A proline sits in a loop just beyond a helix, next to a leucine, and together they offer a small nonpolar ledge. The ledge belongs to epidermal growth factor receptor substrate 15-like 1 from Paramuricea clavata, and our binder is a nanobody. Every structure and effect we discuss is predicted, and no binding measurement enters the story.

The target, possibly one domain of the protein: MAVSNTTTSLSQLSSGHSALYDNYWRQADVTGSGQLGAEDAARFLKRSSLSDSVLHEIWKLANPLGKSHLDKQGFYVALRLIANAQNGKEVSLLHIASPGPAPNLGEMKISSAVPPLAGDSMGWLIQVSPIYS

The starting nanobody: QVQLQESGGGLVQPGGSLRLSCAASGSISDFFLVGWYRQAPGKQREPVAISNIGGSAYYAEPVKGRFTISRDNAQNKVYLQMNSLKPEDTAVYYCWLLRQGLTPDSWGQGTQVTVSS

A model of the two together, with the target as the first chain:
């Protein structure tokens, strides 16, 4: 008889904030595809008000294989790193399994349209997206 | 579901070395993170070292330069080489895996390291 003792990686990454993380994911992944393209990710993560250089570092840590998209786990890693940066903590994978603060990327709303990005808001996207490089 | 078994702990004098091993019951090549945590009696579990799927390693400040994490995906093992051991390194050391996607992550059972002062 098998007994499940599993803990999902998403529950560890969200560190007690799973409803908030899931809401942000659902806002970002508007098509429900399970994969968030680099442009959509860049636009959503910019809501953190973190600098372009910090967001670039976070993207590299959340996407170590350099893919043009994030899955839900990669997005959760990015949110965890954003939460740490917003609270003056080190942006590092070292603390990813430890308890952490909630990220703040604004209200829980679903946008019906995504306007074109302004040039300055796309600066860090160009560095992380194969489509723009 | 991947099961983990740590080994290589023991009693060692200050300045000594130990090599911890974590044997996985299945493939670790697709794990986003593999790592080591430790917990001393009466203290919270704290990170020691992690290695991401891309091959980069990250270390807690107290162990930087003394400890080295590595993984052997062919043998499904994760190692922690611990050099220049100090009494403050005394703890139970746990192997930890974070799989990509929604698969369950795993903790090992732990191995005791004791550095006599």
């Amino acid at each position: 008889m098998a007994v499940s003792n599993t803990t999902t990686s998403l529950s560890q990454l969200s560190s007690g904030h799973s409803a908030l993380y899931d809401n942000y994911w659902r806002q970002a992944d508007v098509t429900g595809s399970g994969q968030l393209g680099a442009e959509d990710a860049a636009r959503f993560l910019k809501r953190s008000s973190l600098s372009d250089s910090v967001l670039h570092e976070i993207w590299k840590l959340a996407n170590p294989l350099g893919k043009s998209h994030l899955d839900k786990q990669g997005f959760y890693v990015a949110l965890r790193l954003i939460a740490n940066a917003q609270n003056g903590k080190e942006v590092s994978l070292l603390h990813i399994a430890s308890p952490g603060p909630a990220p703040n990327l604004g209200e829980m709303k679903i946008s019906s349209a995504v306007p074109p990005l302004a040039g300055d808001s796309m600066g860090w996207l160009i560095q992380v997206s194969p489509i723009y490089s | 579901q991947v099961q983990l078994q740590e080994s290589g702990g023991g009693l060692v004098q200050p300045g000594g070395s130990l090599r911890l091993s974590c044997a996985a019951s299945g493939s670790i090549s697709d794990f986003f993170l593999v790592g080591w945590y430790r917990q001393a009696p009466g203290k919270q579990r704290e990170p020691v070292a992690i290695s991401n799927i891309g091959g980069s390693a990250y270390y807690a400040e107290p162990v930087k330069g003394r400890f080295t994490i590595s993984r052997d995906n062919a043998q499904n093992k994760v190692y922690l080489q611990m050099n220049s051991l100090k009494p403050e390194d005394t703890a139970v050391y746990y192997c930890w895996l974070l799989r990509q996607g929604l698969t369950p992550d795993s903790w090992g059972q732990g191995t005791q390291v004791t550095v006599s002062s």

Numbering runs sequentially along each chain, without an antibody scheme. The nanobody's CDR1 and CDR2 reach the ledge, target P64 and L65. Its CDR2 and framework cover target L93 to A97, while CDR3 lies along target T6 to L13 and touches Q73. Mutations are always in the binder, and each mutant is compared with the incumbent, the best design so far.

We begin with D105E in CDR3, where the aspartate packs on target Q12 and shares a backbone hydrogen bond with T7. The mutation is predicted to be neutral. Glutamate keeps Q12 and loses the T7 bond, which seems to matter little. The starting design stays.

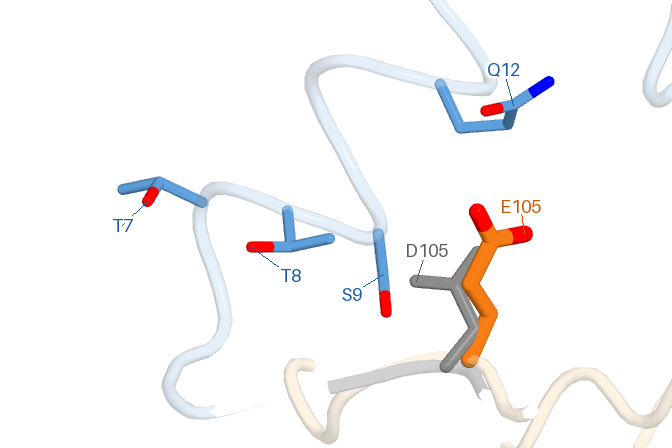
D105E near target T7, T8, S9 and Q12, with the old side chain gray, the new one orange and the target blue. Dashes in these pictures mark polar contacts in a single prediction; the description keeps to bonds found in a majority of the models.

L98G changes a CDR3 leucine that rests on target S9 and L13. Predicted binding is sharply reduced, and we keep leucine. No reliable complex emerges, but glycine probably both removes nonpolar contact and loosens the loop.

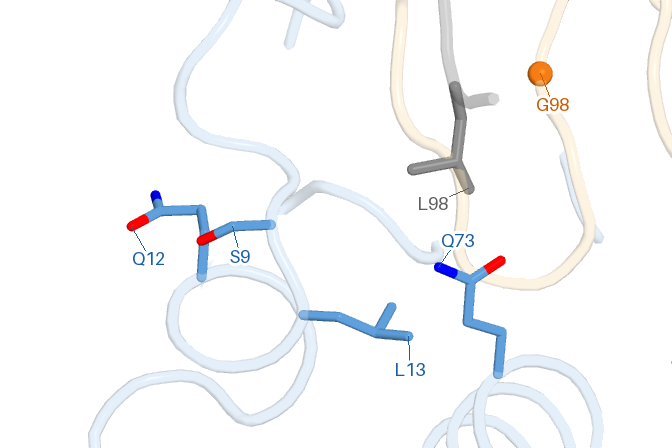
L98G with target S9, Q12, L13 and Q73.

Next is G101Q, at a glycine whose backbone hydrogen-bonds to target S9 and Q73. Predicted binding is unchanged, so glycine stays. Glutamine only grazes those residues, and binder P104 leaves target T6, apparently at little net cost.

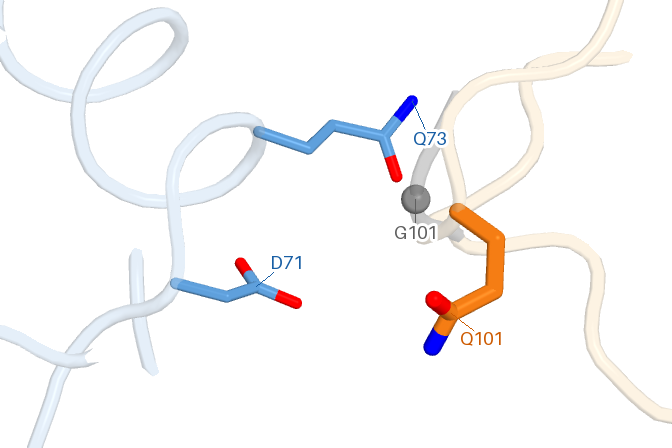
G101Q beside target D71 and Q73.

I53L+L102M alters an isoleucine on the ledge and a leucine against target L10. This mutant is expected to be a weaker binder and is dropped. Its placement is uncertain. Both swaps stay nonpolar, so shape may be the issue, though we cannot say at which position.

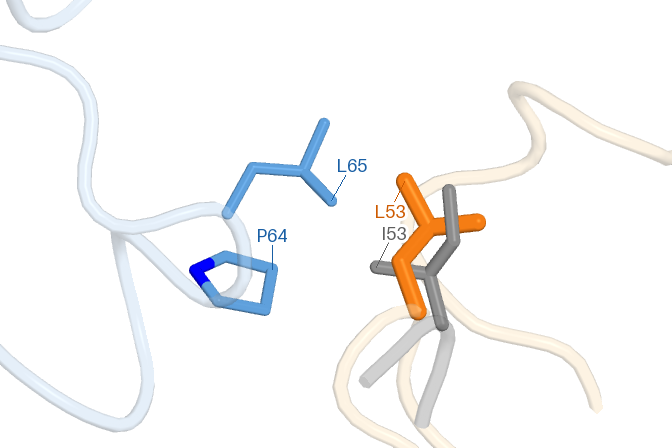
I53L at target P64 and L65.

Y58I replaces a CDR2 tyrosine lying on target L61 and L93. The predicted effect is negative, and tyrosine remains. With no trustworthy pose, we can only suspect that a flat ring covers these leucines better than a branched chain.

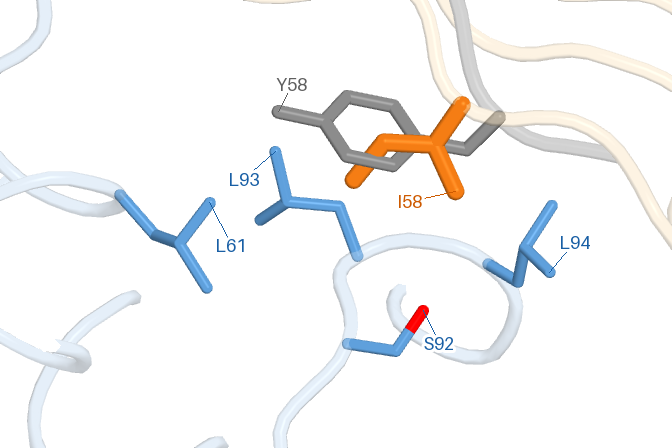
Y58I among target L61, S92, L93 and L94.

Now consider G54V, where the glycine just brushes target P64. The mutation is predicted to be strongly beneficial, and this mutant becomes the incumbent. Valine packs on the proline, plausibly burying a nonpolar surface that glycine leaves open. The gain comes even though CDR3 loses its T6 contact and T7 bond.

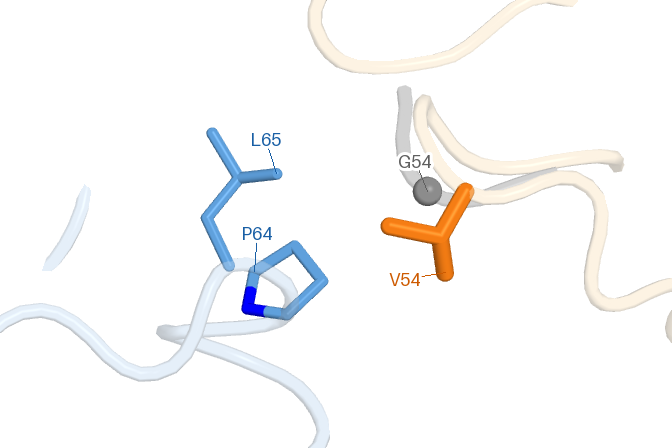
G54V at target P64 and L65.

In L33K+Y59D, the leucine currently packs on target L93 and the tyrosine skims L94. Predicted binding is greatly reduced, so neither mutation is kept. The complex cannot be placed with confidence. Charges beside leucines likely pay to shed water without finding a partner, but either mutation could be responsible.

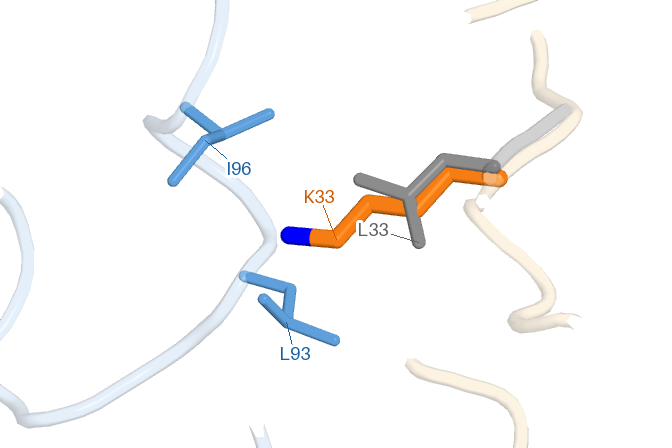
L33K, laid onto the earlier design's pose, with target L93 and I96.

Y58H+P104L takes the tyrosine on target L61, L93 and L94, and the proline on T7 and T8. Together they are predicted to be neutral, and the incumbent holds. Histidine packs on L61, S92 and L93 and hydrogen-bonds to the L93 backbone, while the new leucine makes only glancing contact. That fits a preference for a ring at 58, although the two effects could cancel.

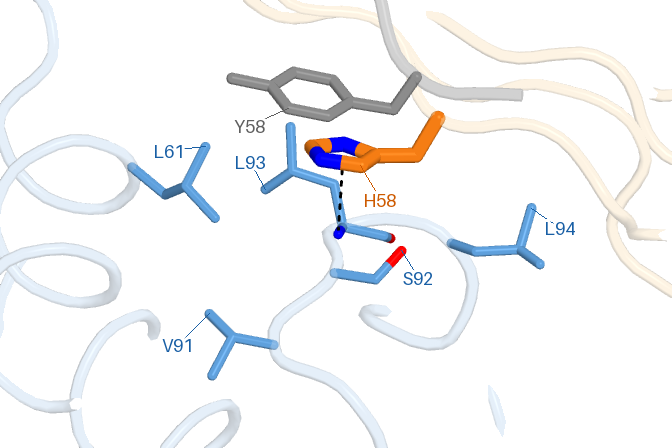
Y58H with target L61 and V91 to L94.

L102V shortens the leucine that meets target L10. We expect a weaker binder, and leucine is retained. Valine hardly reaches T8 and S9, binder G101 loses its bond to Q73, and binder I53 slips off P64. A shorter, beta-branched side chain may seat CDR3 differently.

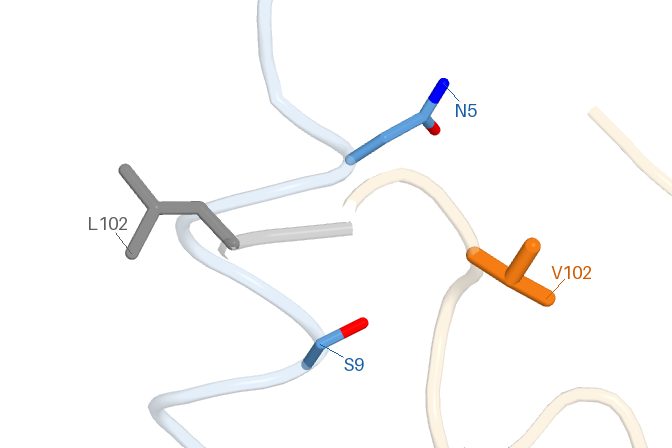
L102V near target N5 and S9, with the old binder laid onto the new pose.

With D105F we return to the aspartate, which now touches only target Q12. Predicted binding is improved, and the mutation joins G54V in the incumbent. Phenylalanine packs on Q12, L13 and A97, and its backbone hydrogen-bonds to Q12. The ring appears to bridge two distant stretches of the target sequence, over nonpolar surface poorly suited to a carboxylate.

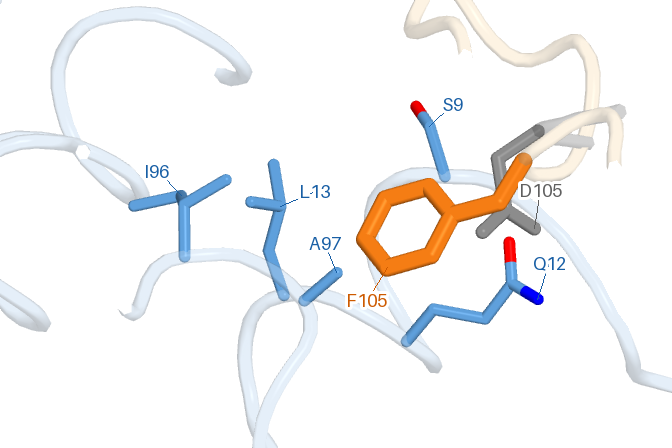
D105F among target S9, Q12, L13, I96 and A97.

F105L then swaps that ring, with its Q12, L13 and A97 contacts, for leucine. The mutation is predicted to be deleterious, so phenylalanine stays. Leucine holds only Q12 and loses the backbone bond. Being nonpolar seems insufficient here without the ring's reach.

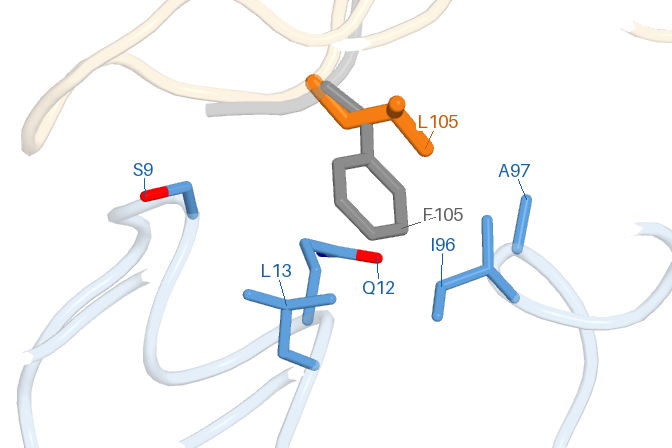
F105L among target S9, Q12, L13, I96 and A97.

R99S changes an arginine whose backbone hydrogen-bonds to target Q73. The predicted effect is negative, and we leave it behind. Serine keeps that bond and adds bonds to S9, but binder L102 and F105 lose their backbone bonds to S9 and Q12. A small residue may let the loop rearrange, though the contacts do not settle the cause.

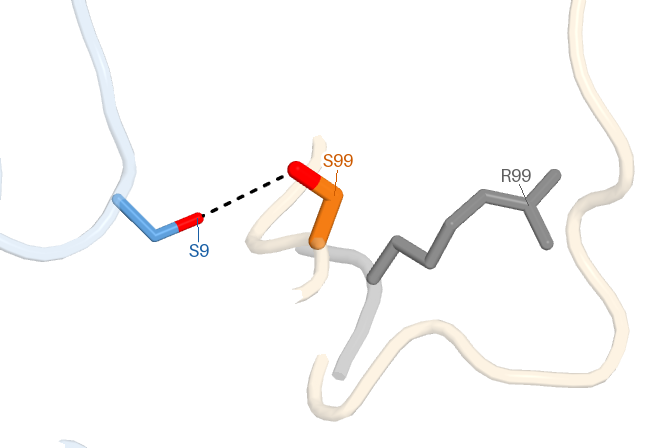
R99S beside target S9.

G101Y revisits the glycine bonded to target S9 and Q73. Predicted binding is reduced, and glycine is kept. Tyrosine loses both bonds and barely meets Q73. Since glutamine is tolerated, the trouble may be fitting a bulky, rigid ring into this part of the loop.

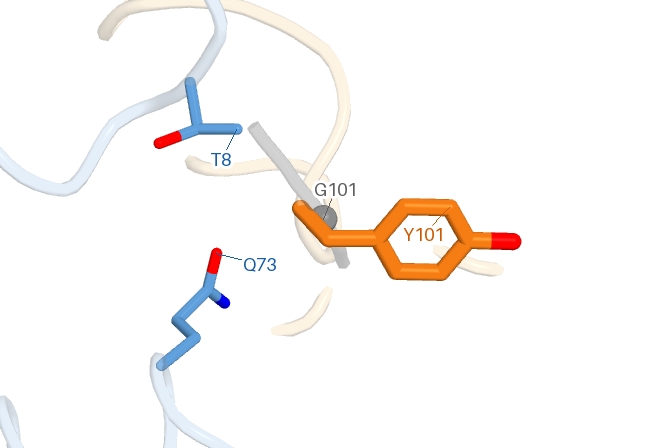
G101Y near target T8 and Q73.

F31I+P104S pairs a CDR1 phenylalanine lacking steady target contact with the proline on target T7. This mutant is expected to be a stronger binder, and both mutations enter the incumbent. Isoleucine also makes no steady contact, while serine hydrogen-bonds to Q12. Binder Y37 gains bonds to target S98, and binder F32 trades A62 and V77 for Q73. Removing proline may let CDR3 resettle, but we cannot credit either mutation alone.

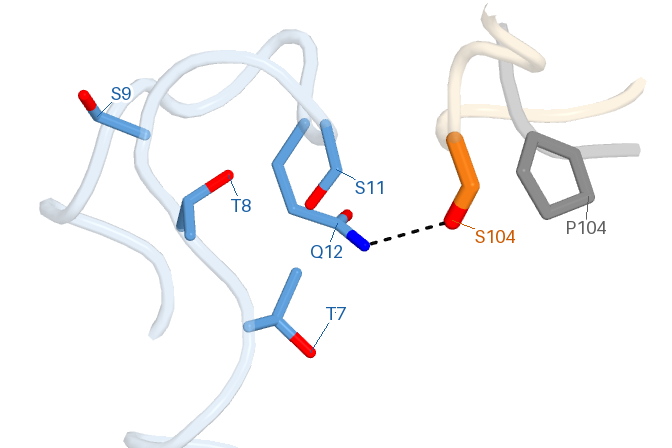
P104S with target T7, T8, S9, S11 and Q12.

T103G changes a threonine that now packs on target L13 and Y76 and pairs its backbone with L13. It is predicted to be deleterious and is not adopted. Glycine bonds to S9 instead, and binder F105 loses its backbone pairing with S11. The threonine side chain probably helps hold CDR3 in register.

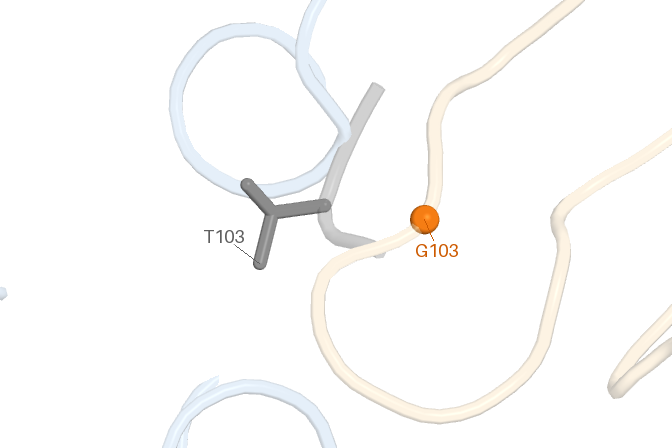
T103G, with the old binder laid onto the new pose and no target residue close enough to draw.

V54L+F105V changes the valine on target P64 and the phenylalanine on S11, Q12, L13 and A97. Predicted binding is unchanged, and the incumbent stands. Leucine covers both P64 and L65, while the new valine retains only S11. A gain at the ledge could offset a loss in CDR3, but neither mutation is tested alone.

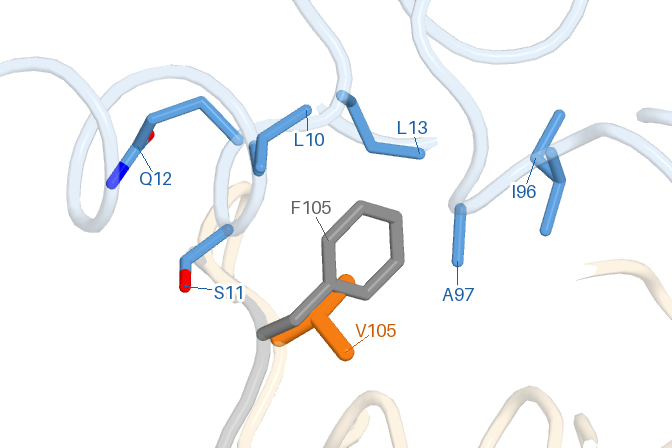
F105V with target L10 to L13, I96 and A97.

G101S comes to the glycine when its backbone bonds only to target Q73. The mutation is predicted to be neutral, so glycine remains. Serine preserves the bond, suggesting room for a small side chain.

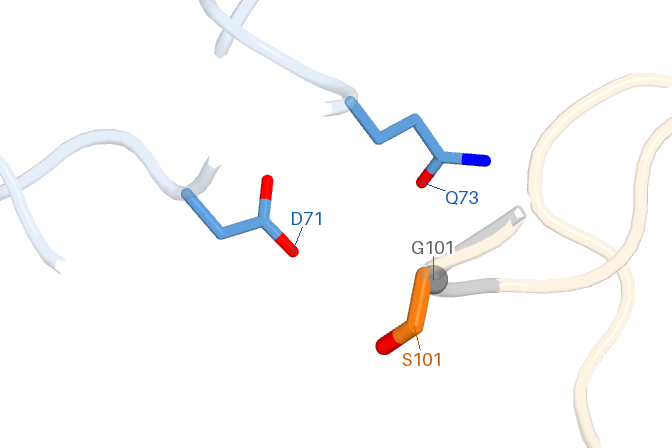
G101S beside target D71 and Q73.

R99H replaces the arginine, still bonded through its backbone to target Q73. The predicted effect is negligible, and arginine stays. Histidine makes the same bond. Set beside serine, this suggests that some bulk matters more than a full positive charge.

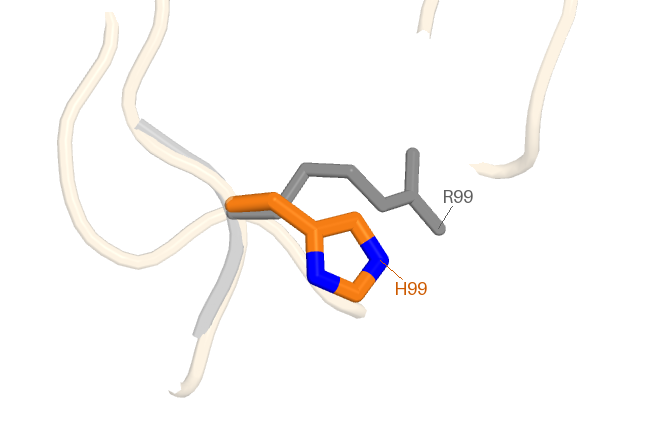
R99H, with no target residue close enough to draw.

The best design overall is therefore F31I+G54V+P104S+D105F. It has a confidently modelled interface and is expected to be a much stronger binder than the start.

Its sequence: QVQLQESGGGLVQPGGSLRLSCAASGSISDIFLVGWYRQAPGKQREPVAISNIVGSAYYAEPVKGRFTISRDNAQNKVYLQMNSLKPEDTAVYYCWLLRQGLTSFSWGQGTQVTVSS

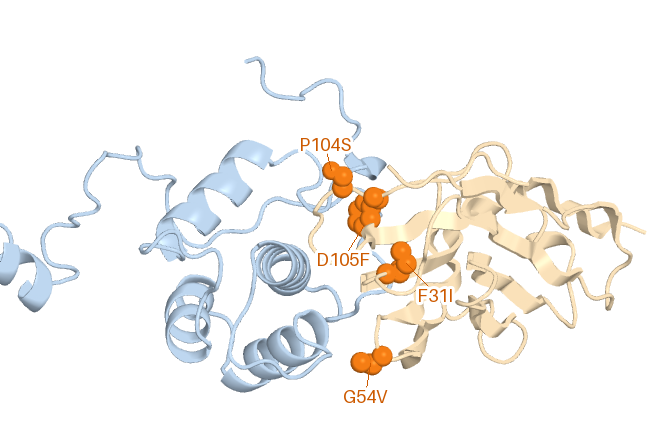
The final complex, with the target pale blue, the binder pale orange and side chains that differ from the start as orange spheres.

So what does this target want? The predictions favor nonpolar cover on its P64 and L65 ledge, from binder F32, I53 and especially valine at 54. Along target L93 to S98, they favor the nonpolar surface of binder L33, P47, I50 and W96, with Y37 adding hydrogen bonds. A ring at binder 58 looks preferable, although its contacts fade in the final model.

In CDR3, the predictions favor leucine at 98 and 102, threonine at 103, and phenylalanine at 105 spanning target S11 to L13 and A97. Serine at 104, tested only with F31I, supplies a bond to Q12. Binder 99, 101 and 102 hold target Q73 through their backbones, with a larger residue preferred at 99 and glycine, serine or glutamine acceptable at 101. The predictions argue against glycine at 98 or 103, tyrosine at 101, shrinking 99, 102 or 105 on its own, and placing a pair of charges beside target L93 and L94.